Side-chain choices for a minibinder against pyridoxamine 5'-phosphate oxidase

The target is pyridoxamine 5'-phosphate oxidase, with this sequence: MNDVKEFLEQNPVEYLATIGLDGEAKVRPIMYYFEENGKYYFCTSTQKPMYKELEANPKFELTAANPEFKWLRISGEVEWIDDIELKQKVIDSNELVESLYGSGDNPIFAVFTIKEGAKAVIADFSGEPAKKYEL

The starting binder is a helical design of 66 residues: STALEREFDEKINLLRSLVPVAAKENGVTDDKAFARFFSRFAAFSRKNMRGFLAIFDPVVHDFITD

Co-folded model of the target and the binder:
């Protein structure tokens, strides 16, 4: 049973906070795509501000909430994926991503996962202690 | 409802026009496959118009441009 995987699958739009190049907090939506071998995969373009921010400082926090007033937070570092086969899996998993980038070897198409050692929390308004996970 | 359908049609048509432009900027050339493919996507999304509208802005921001 993997609560974090389930939460991401049920809430594939997350909001990702990064450290801006100017030192300010930055945030935008991202989408979760799939899990493989305990790793969760996301994508972006090398042309976007978030890519440049994460390249300069890989630290992030992401959050998502569901209609039952539960929320997920994951904090850690991004790990960029060079494996073309894995990048192609992201393309194959989503028709709009395929329309935007064509194939996994497009030089501006970037895929990342959450580096091992990240902390995850799932919490709600029940009054029970938040559930904590190491990814 | 008519208002819900109008908003859905406006947003889906906007996405249809934006994706090929963004794709070309990413080095992906237009072809007829996109038009057929997007037609199926639009039909699928129409089955849950409120769901599509709830994620439209995040999708555009994440997939297409800031």
């Amino acid at each position: 049973m993997n609560d974090v995987k389930e939460f991401l699958e049920q809430n594939p739009v997350e909001y990702l906070a990064t450290i801006g190049l100017d030192g300010e907090a930055k945030v935008r939506p991202i989408m979760y795509y799939f899990e493989e071998n305990g790793k969760y995969y996301f994508c972006t373009s090398t042309q976007k501000p978030m890519y440049k921010e994460l390249e300069a400082n890989p630290k992030f926090e992401l959050t998502a909430a569901n209609p039952e007033f539960k929320w997920l937070r994951i904090s850690g570092e991004v790990e960029w994926i060079d494996d073309i086969e894995l990048k192609q899996k992201v393309i194959d998993s989503n028709e709009l991503v395929e329309s935007l980038y064509g194939s996994g070897d497009n030089p501006i198409f970037a895929v990342f996962t959450i580096k091992e050692g990240a902390k995850a929390v799932i919490a709600d308004f029940s009054g029970e202690p938040a559930k904590k996970y190491e990814l | 409802s008519t208002a819900l359908e109008r908003e859905f049609d406006e947003k889906i048509n906007l996405l249809r026009s934006l994706v090929p432009v963004a794709a070309k900027e990413n080095g992906v050339t237009d072809d007829k496959a996109f038009a057929r493919f997007f037609s199926r996507f639009a039909a699928f999304s129409r089955k849950n118009m409120r769901g599509f509208l709830a994620i439209f802005d995040p999708v555009v921001h994440d997939f297409i441009t800031d």

The site has two main parts. A helical stretch of the target, from E95 to Y101, presents the hydrophobic L96, V97 and L100 alongside the acidic E95 and E98 and the small, polar S99. A strand surface contributes V13, P29, I30 and M31, with K48 in a nearby loop. At the start, binder helix 1 lies against target L96 and L100, and helix 2 meets E95 and S99. Helix 3 covers the strands, with its F63 reaching across to the helical stretch.

All structures and effects on binding here are computational predictions, not measurements. Each design adds a mutation to the best design so far and is compared with it.

F44K, in binder helix 2, is predicted to bind more tightly than the start. The phenylalanine has no consistent partner on the target, whereas the lysine forms a salt bridge with target E95. Binder F37 also picks up target S99, and binder F41 settles against E95. The likely benefit is that an unused hydrophobic group becomes a positive charge within reach of a carboxylate. K44 is carried forward.

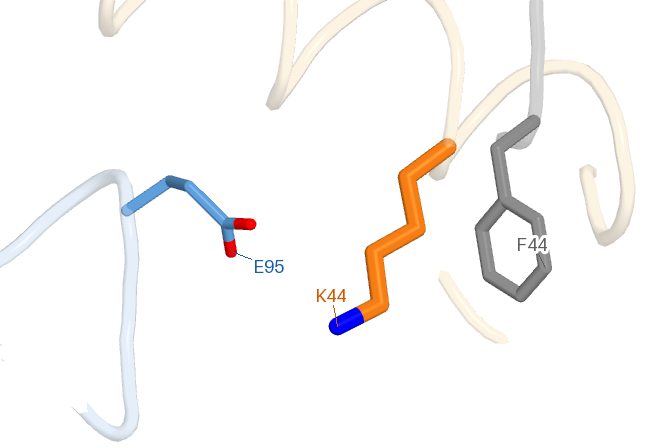
F44K beside target E95, with the old side chain in gray, the new one in orange and the target in blue. Throughout, dashed lines are the polar contacts of just the one model drawn; only those that persist from model to model count as bonds in the text.

H61Y, in helix 3, gives a large predicted loss. The histidine rests against target P29, but with tyrosine the binder cannot be placed reliably, so there are no new contacts to interpret. The larger rigid ring may be hard to fit against the strand, though that is only a guess. H61 stays.

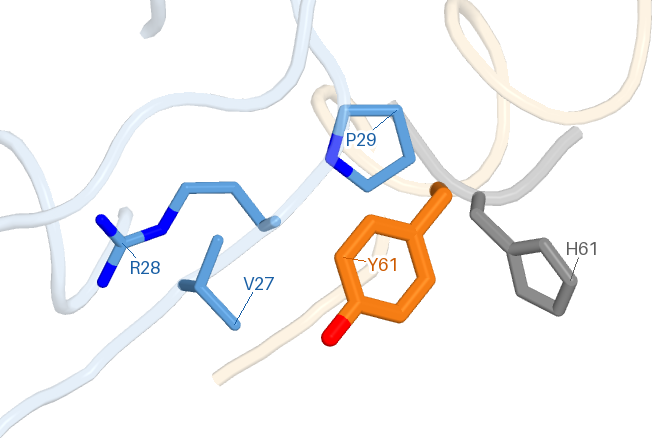
H61Y with target V27, R28 and P29.

D62W, one residue along, is expected to hurt badly. The aspartate lies against target P29 and I30 while its backbone hydrogen bonds to target K48. The tryptophan design yields no trustworthy binding arrangement. An indole could simply be too bulky for a position so close to the strand, and the mutation is dropped.

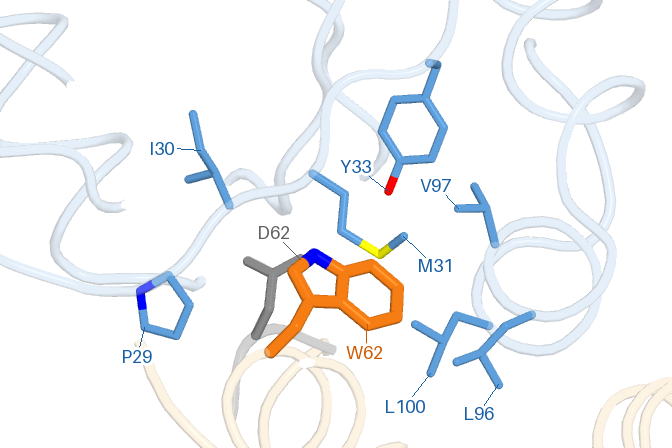
D62W with target P29, I30, M31 and surrounding residues.

F37A, in helix 2, brings a predicted gain. Alanine touches target E98 and S99 just as the phenylalanine does, which suggests that this polar patch has little use for an aromatic ring. Elsewhere, binder V19 loses target L96 and binder F63 loses target Y33, so the contacts alone do not explain the improvement. A37 joins K44 in the best design so far.

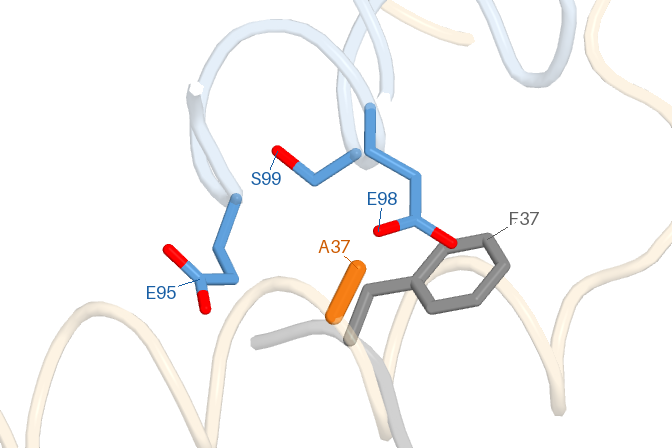
F37A with target E95, E98 and S99.

With A22K, in helix 1, the design is predicted to bind much more tightly. Alanine only grazes target L100, while lysine lies properly against it. No salt bridge appears, so the useful part of the lysine is probably its hydrocarbon stem, which can cover a leucine while leaving the charge in water. Binder V19 also regains target L96, and binder F63 gains target M31. K22 is kept.

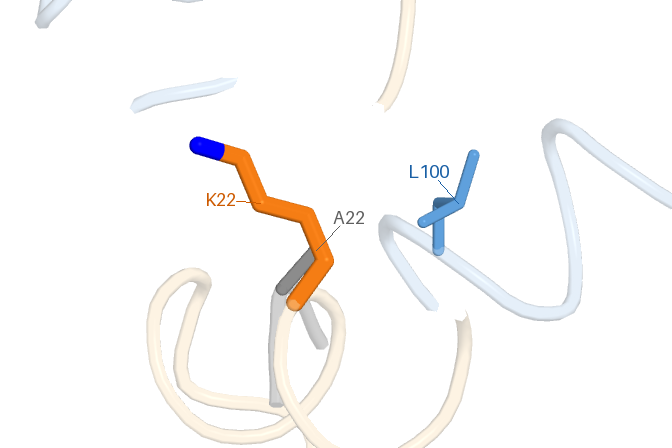
A22K next to target L100.

A23L, at the neighboring position, produces a large predicted loss. Both side chains contact target L100, but the surroundings change: binder L15 takes the place of V19 against target L96, and binder F63 loses target M31. A plausible reading is that alanine already fills the available space and anything bigger shifts the helix. The binder keeps A23.

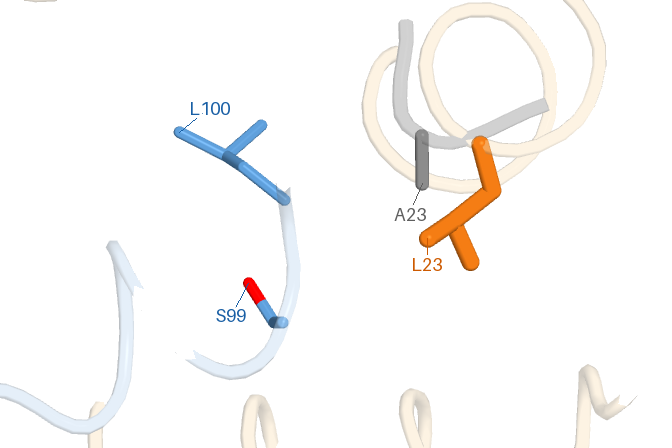
A23L with target S99 and L100.

F38N, in helix 2, is expected to hurt. The phenylalanine covers target L96, whereas asparagine gives up that contact and only brushes target S99. Binder V19 comes away from L96 too. A short, polar amide seems a poor substitute for a ring that shields a leucine from water, so F38 remains. Adjacent phenylalanines can evidently have different jobs: the one at 37 faces polar residues and is dispensable, while this one faces a hydrophobic residue.

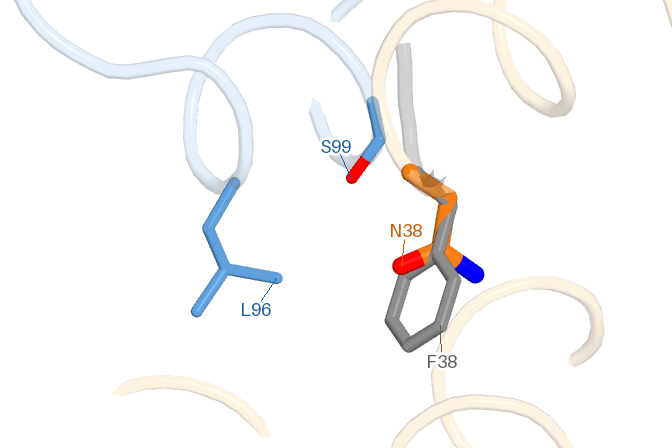
F38N with target L96 and S99.

The V59Y design, altered in helix 3, is predicted to bind more weakly. Valine hardly reaches target M31 and L96, and tyrosine makes fuller contact with both. However, binder F63 loses M31 at the same time. The tyrosine may be competing for space that F63 uses better, in which case its added contact comes at a neighbor's expense. V59 is retained.

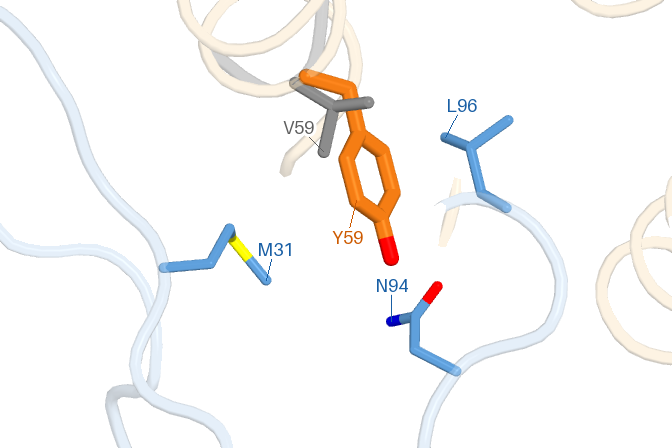
V59Y with target M31, N94 and L96.

D62I, in helix 3, is expected to help. In the best design so far, the aspartate touches target P29 and forms a salt bridge with target K48. Isoleucine gives up that bridge but preserves the backbone hydrogen bond to K48 and spreads over target P29, I30 and M31. Meanwhile, binder D66 takes over the salt bridge. A medium-sized hydrophobic side chain appears to suit this nonpolar stretch of strand, and I62 is carried forward.

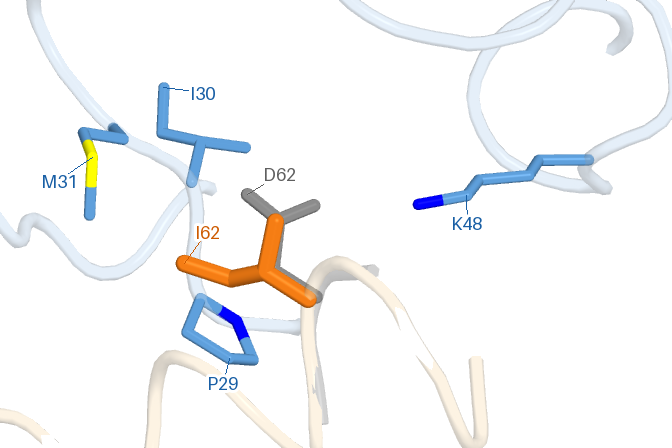
D62I with target P29, I30, M31 and K48.

K22H, back in helix 1, comes out as a predicted loss. Histidine makes only glancing contact with target L100, where lysine lies firmly against it. Binder F63 also loses target M31, and binder D66 trades its salt bridge with target K48 for a backbone hydrogen bond. Together with the alanine comparison, this suggests that position 22 needs length and flexibility to reach the leucine. K22 stays.

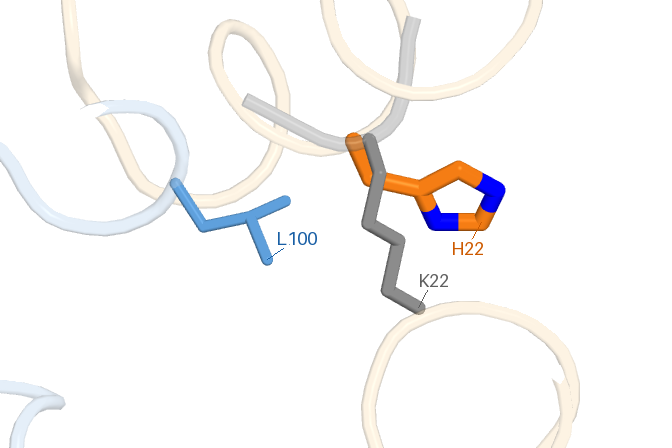
K22H next to target L100.

H61M, in helix 3, leaves predicted binding about the same. Methionine sits against target P29 as histidine does. Binder T65 gains a backbone hydrogen bond to target K48 while binder D66 loses its salt bridge there, and these changes may offset each other. With no clear advantage, the mutation is not adopted.

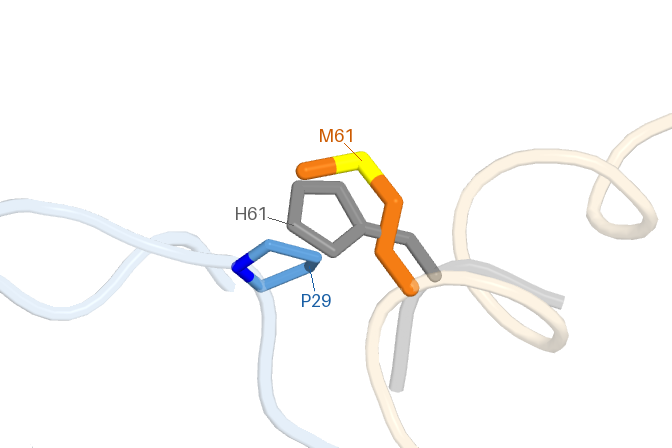
H61M next to target P29.

H61R makes no real difference to predicted binding. Arginine maintains the contact with target P29, and the salt bridge from binder D66 to target K48 again disappears. Position 61 therefore accepts histidine or a flexible chain, charged or not, which hints that the trouble with tyrosine lies in its shape more than its length. The best design so far still has H61.

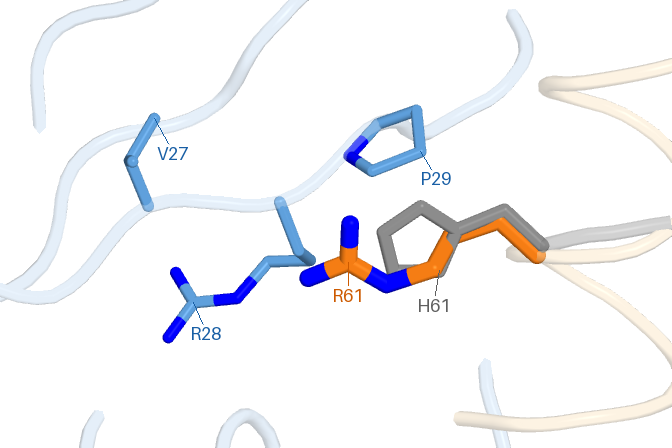
H61R with target V27, R28 and P29.

V28Y, in the loop after helix 1, is expected to be roughly neutral. Valine contacts target Y101, and tyrosine extends that to S99 and G102. Binder V19 also shifts from target L96 to S99. The added surface is largely polar side chain or backbone, so covering it may be worth little, or just enough to balance the lost leucine contact. V28 is left in place.

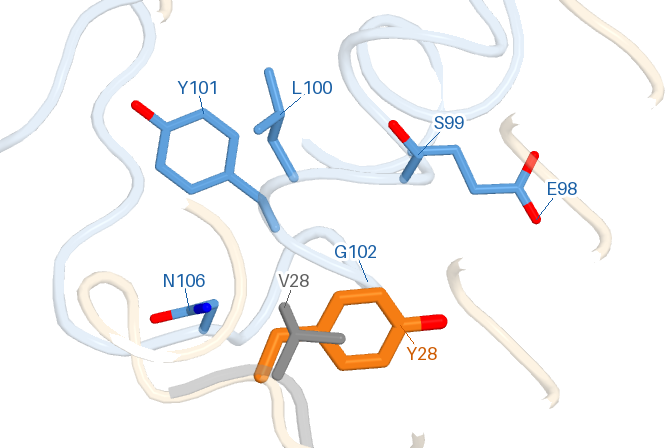
V28Y with target S99, Y101, G102 and their neighbors.

With K44H, in helix 2, predicted binding is essentially unchanged. The lysine's salt bridge to target E95 gives way to a hydrogen bond and close contact between the histidine and the same glutamate. Since lysine does better than phenylalanine and histidine matches lysine, what seems to matter is a polar partner for E95, which need not form a salt bridge. K44 remains.

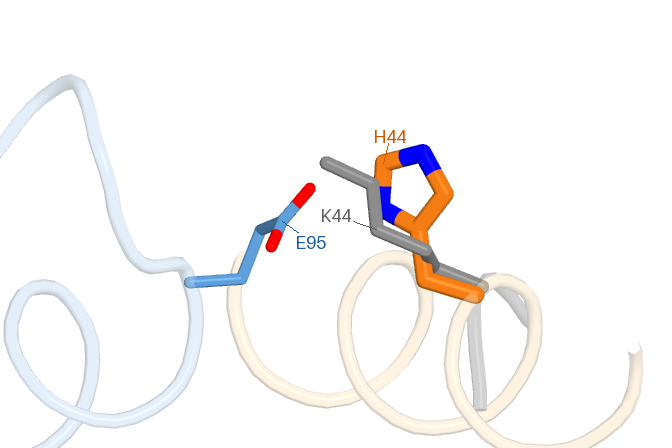
K44H next to target E95.

I62Q, in helix 3, is predicted to weaken binding. Glutamine keeps the contact with target I30 and the backbone hydrogen bond to target K48, and it adds hydrogen bonds to the target backbone at M31 and C43. It gives up the isoleucine's nonpolar contact with P29 and M31, though, and binder F63 loses M31 as well. Interface hydrogen bonds must repay the cost of stripping water from polar groups, and these apparently do not make up for the lost packing. I62 is retained.

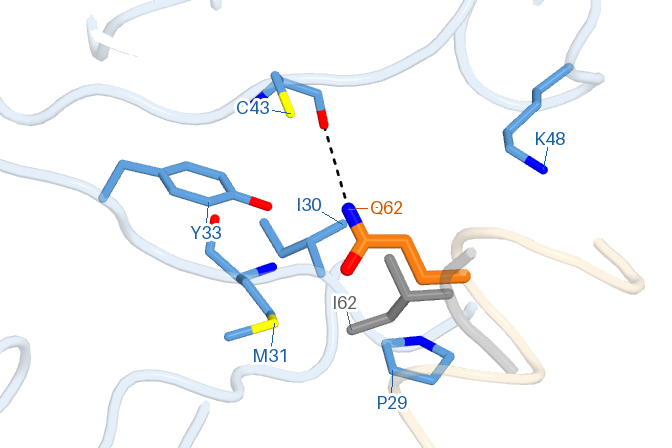
I62Q with target P29, I30, M31, Y33, C43 and K48.

F34R, in helix 2, yields a predicted gain. Both side chains lie against target S99, no new salt bridge appears, and binder V19 loses target L96, so the contacts offer no clear explanation. Arginine may be more comfortable beside a polar serine, or its charge may complement the acidic target helix from a distance. R34 is carried forward.

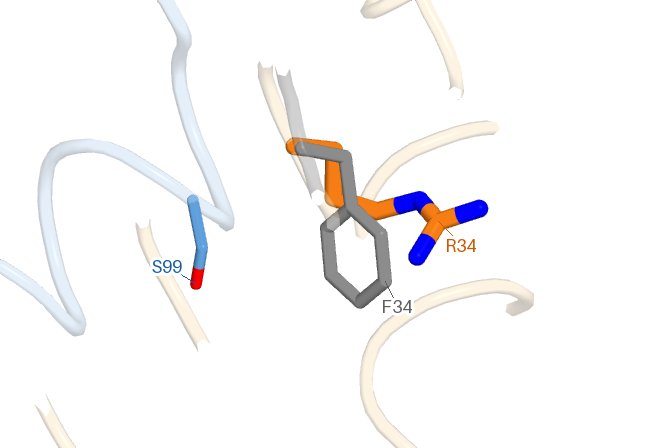
F34R next to target S99.

A23K, in helix 1, is expected to hurt. Lysine keeps the alanine's contact with target L100 and also reaches target S99, without any benefit overall. Because both leucine and lysine fare worse than alanine here, size is a likelier problem than charge. The same substitution that is favored at position 22 is disfavored one residue along, and A23 stays.

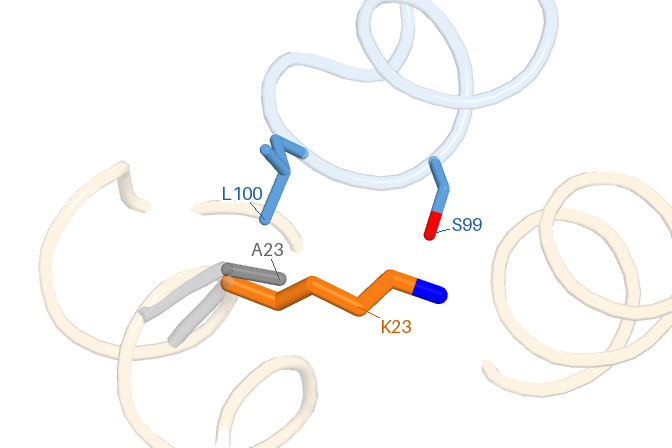
A23K with target S99 and L100.

The best design overall combines A22K, F34R, F37A, F44K and D62I. It has a confidently modelled interface and is predicted to bind much more tightly than the start. Its sequence is: STALEREFDEKINLLRSLVPVKAKENGVTDDKARARAFSRFAAKSRKNMRGFLAIFDPVVHIFITD

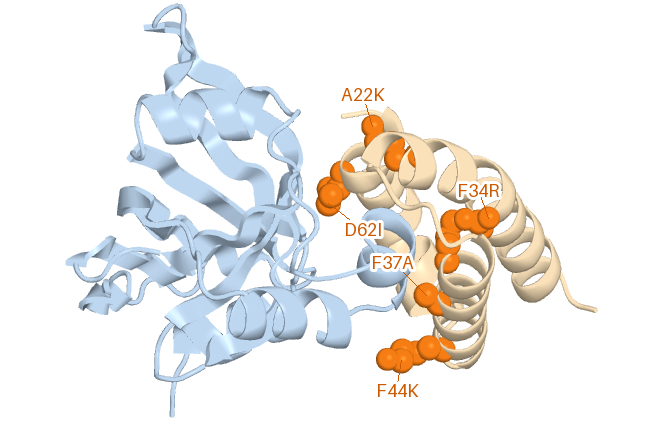
The whole final complex, with the target in pale blue, the binder in pale orange and the side chains that differ from the start as orange spheres.

For this target, the predictions favor hydrophobic cover over its L96 and L100, with polar residues around the edge. Binder F38, F41 and F63 meet L96, and F63 also reaches target M31, V97 and L100. Binder V19, K22 and A23 gather around L100, with a long, flexible side chain preferred at 22 and a small one at 23. Binder N26 hydrogen bonds to the backbone of L100 in both the starting and final designs, although no mutation tests its importance.

Along the polar face of the target helix, the predictions favor lysine or histidine at binder position 44 to engage target E95, and alanine at 37 and arginine at 34 over phenylalanine. Binder R40 supplies a salt bridge to target E98 in the final model. On the strands, they favor a medium-sized hydrophobic residue such as isoleucine at binder position 62, against target P29, I30 and M31, while binder I55 and P58 cover target V13. Position 61 tolerates histidine, methionine or arginine, and position 28 valine or tyrosine. The binder changes they argue against are large aromatics at 59, 61 and 62, extra bulk at 23, and polar amides in place of the hydrophobic side chains at 38 and 62.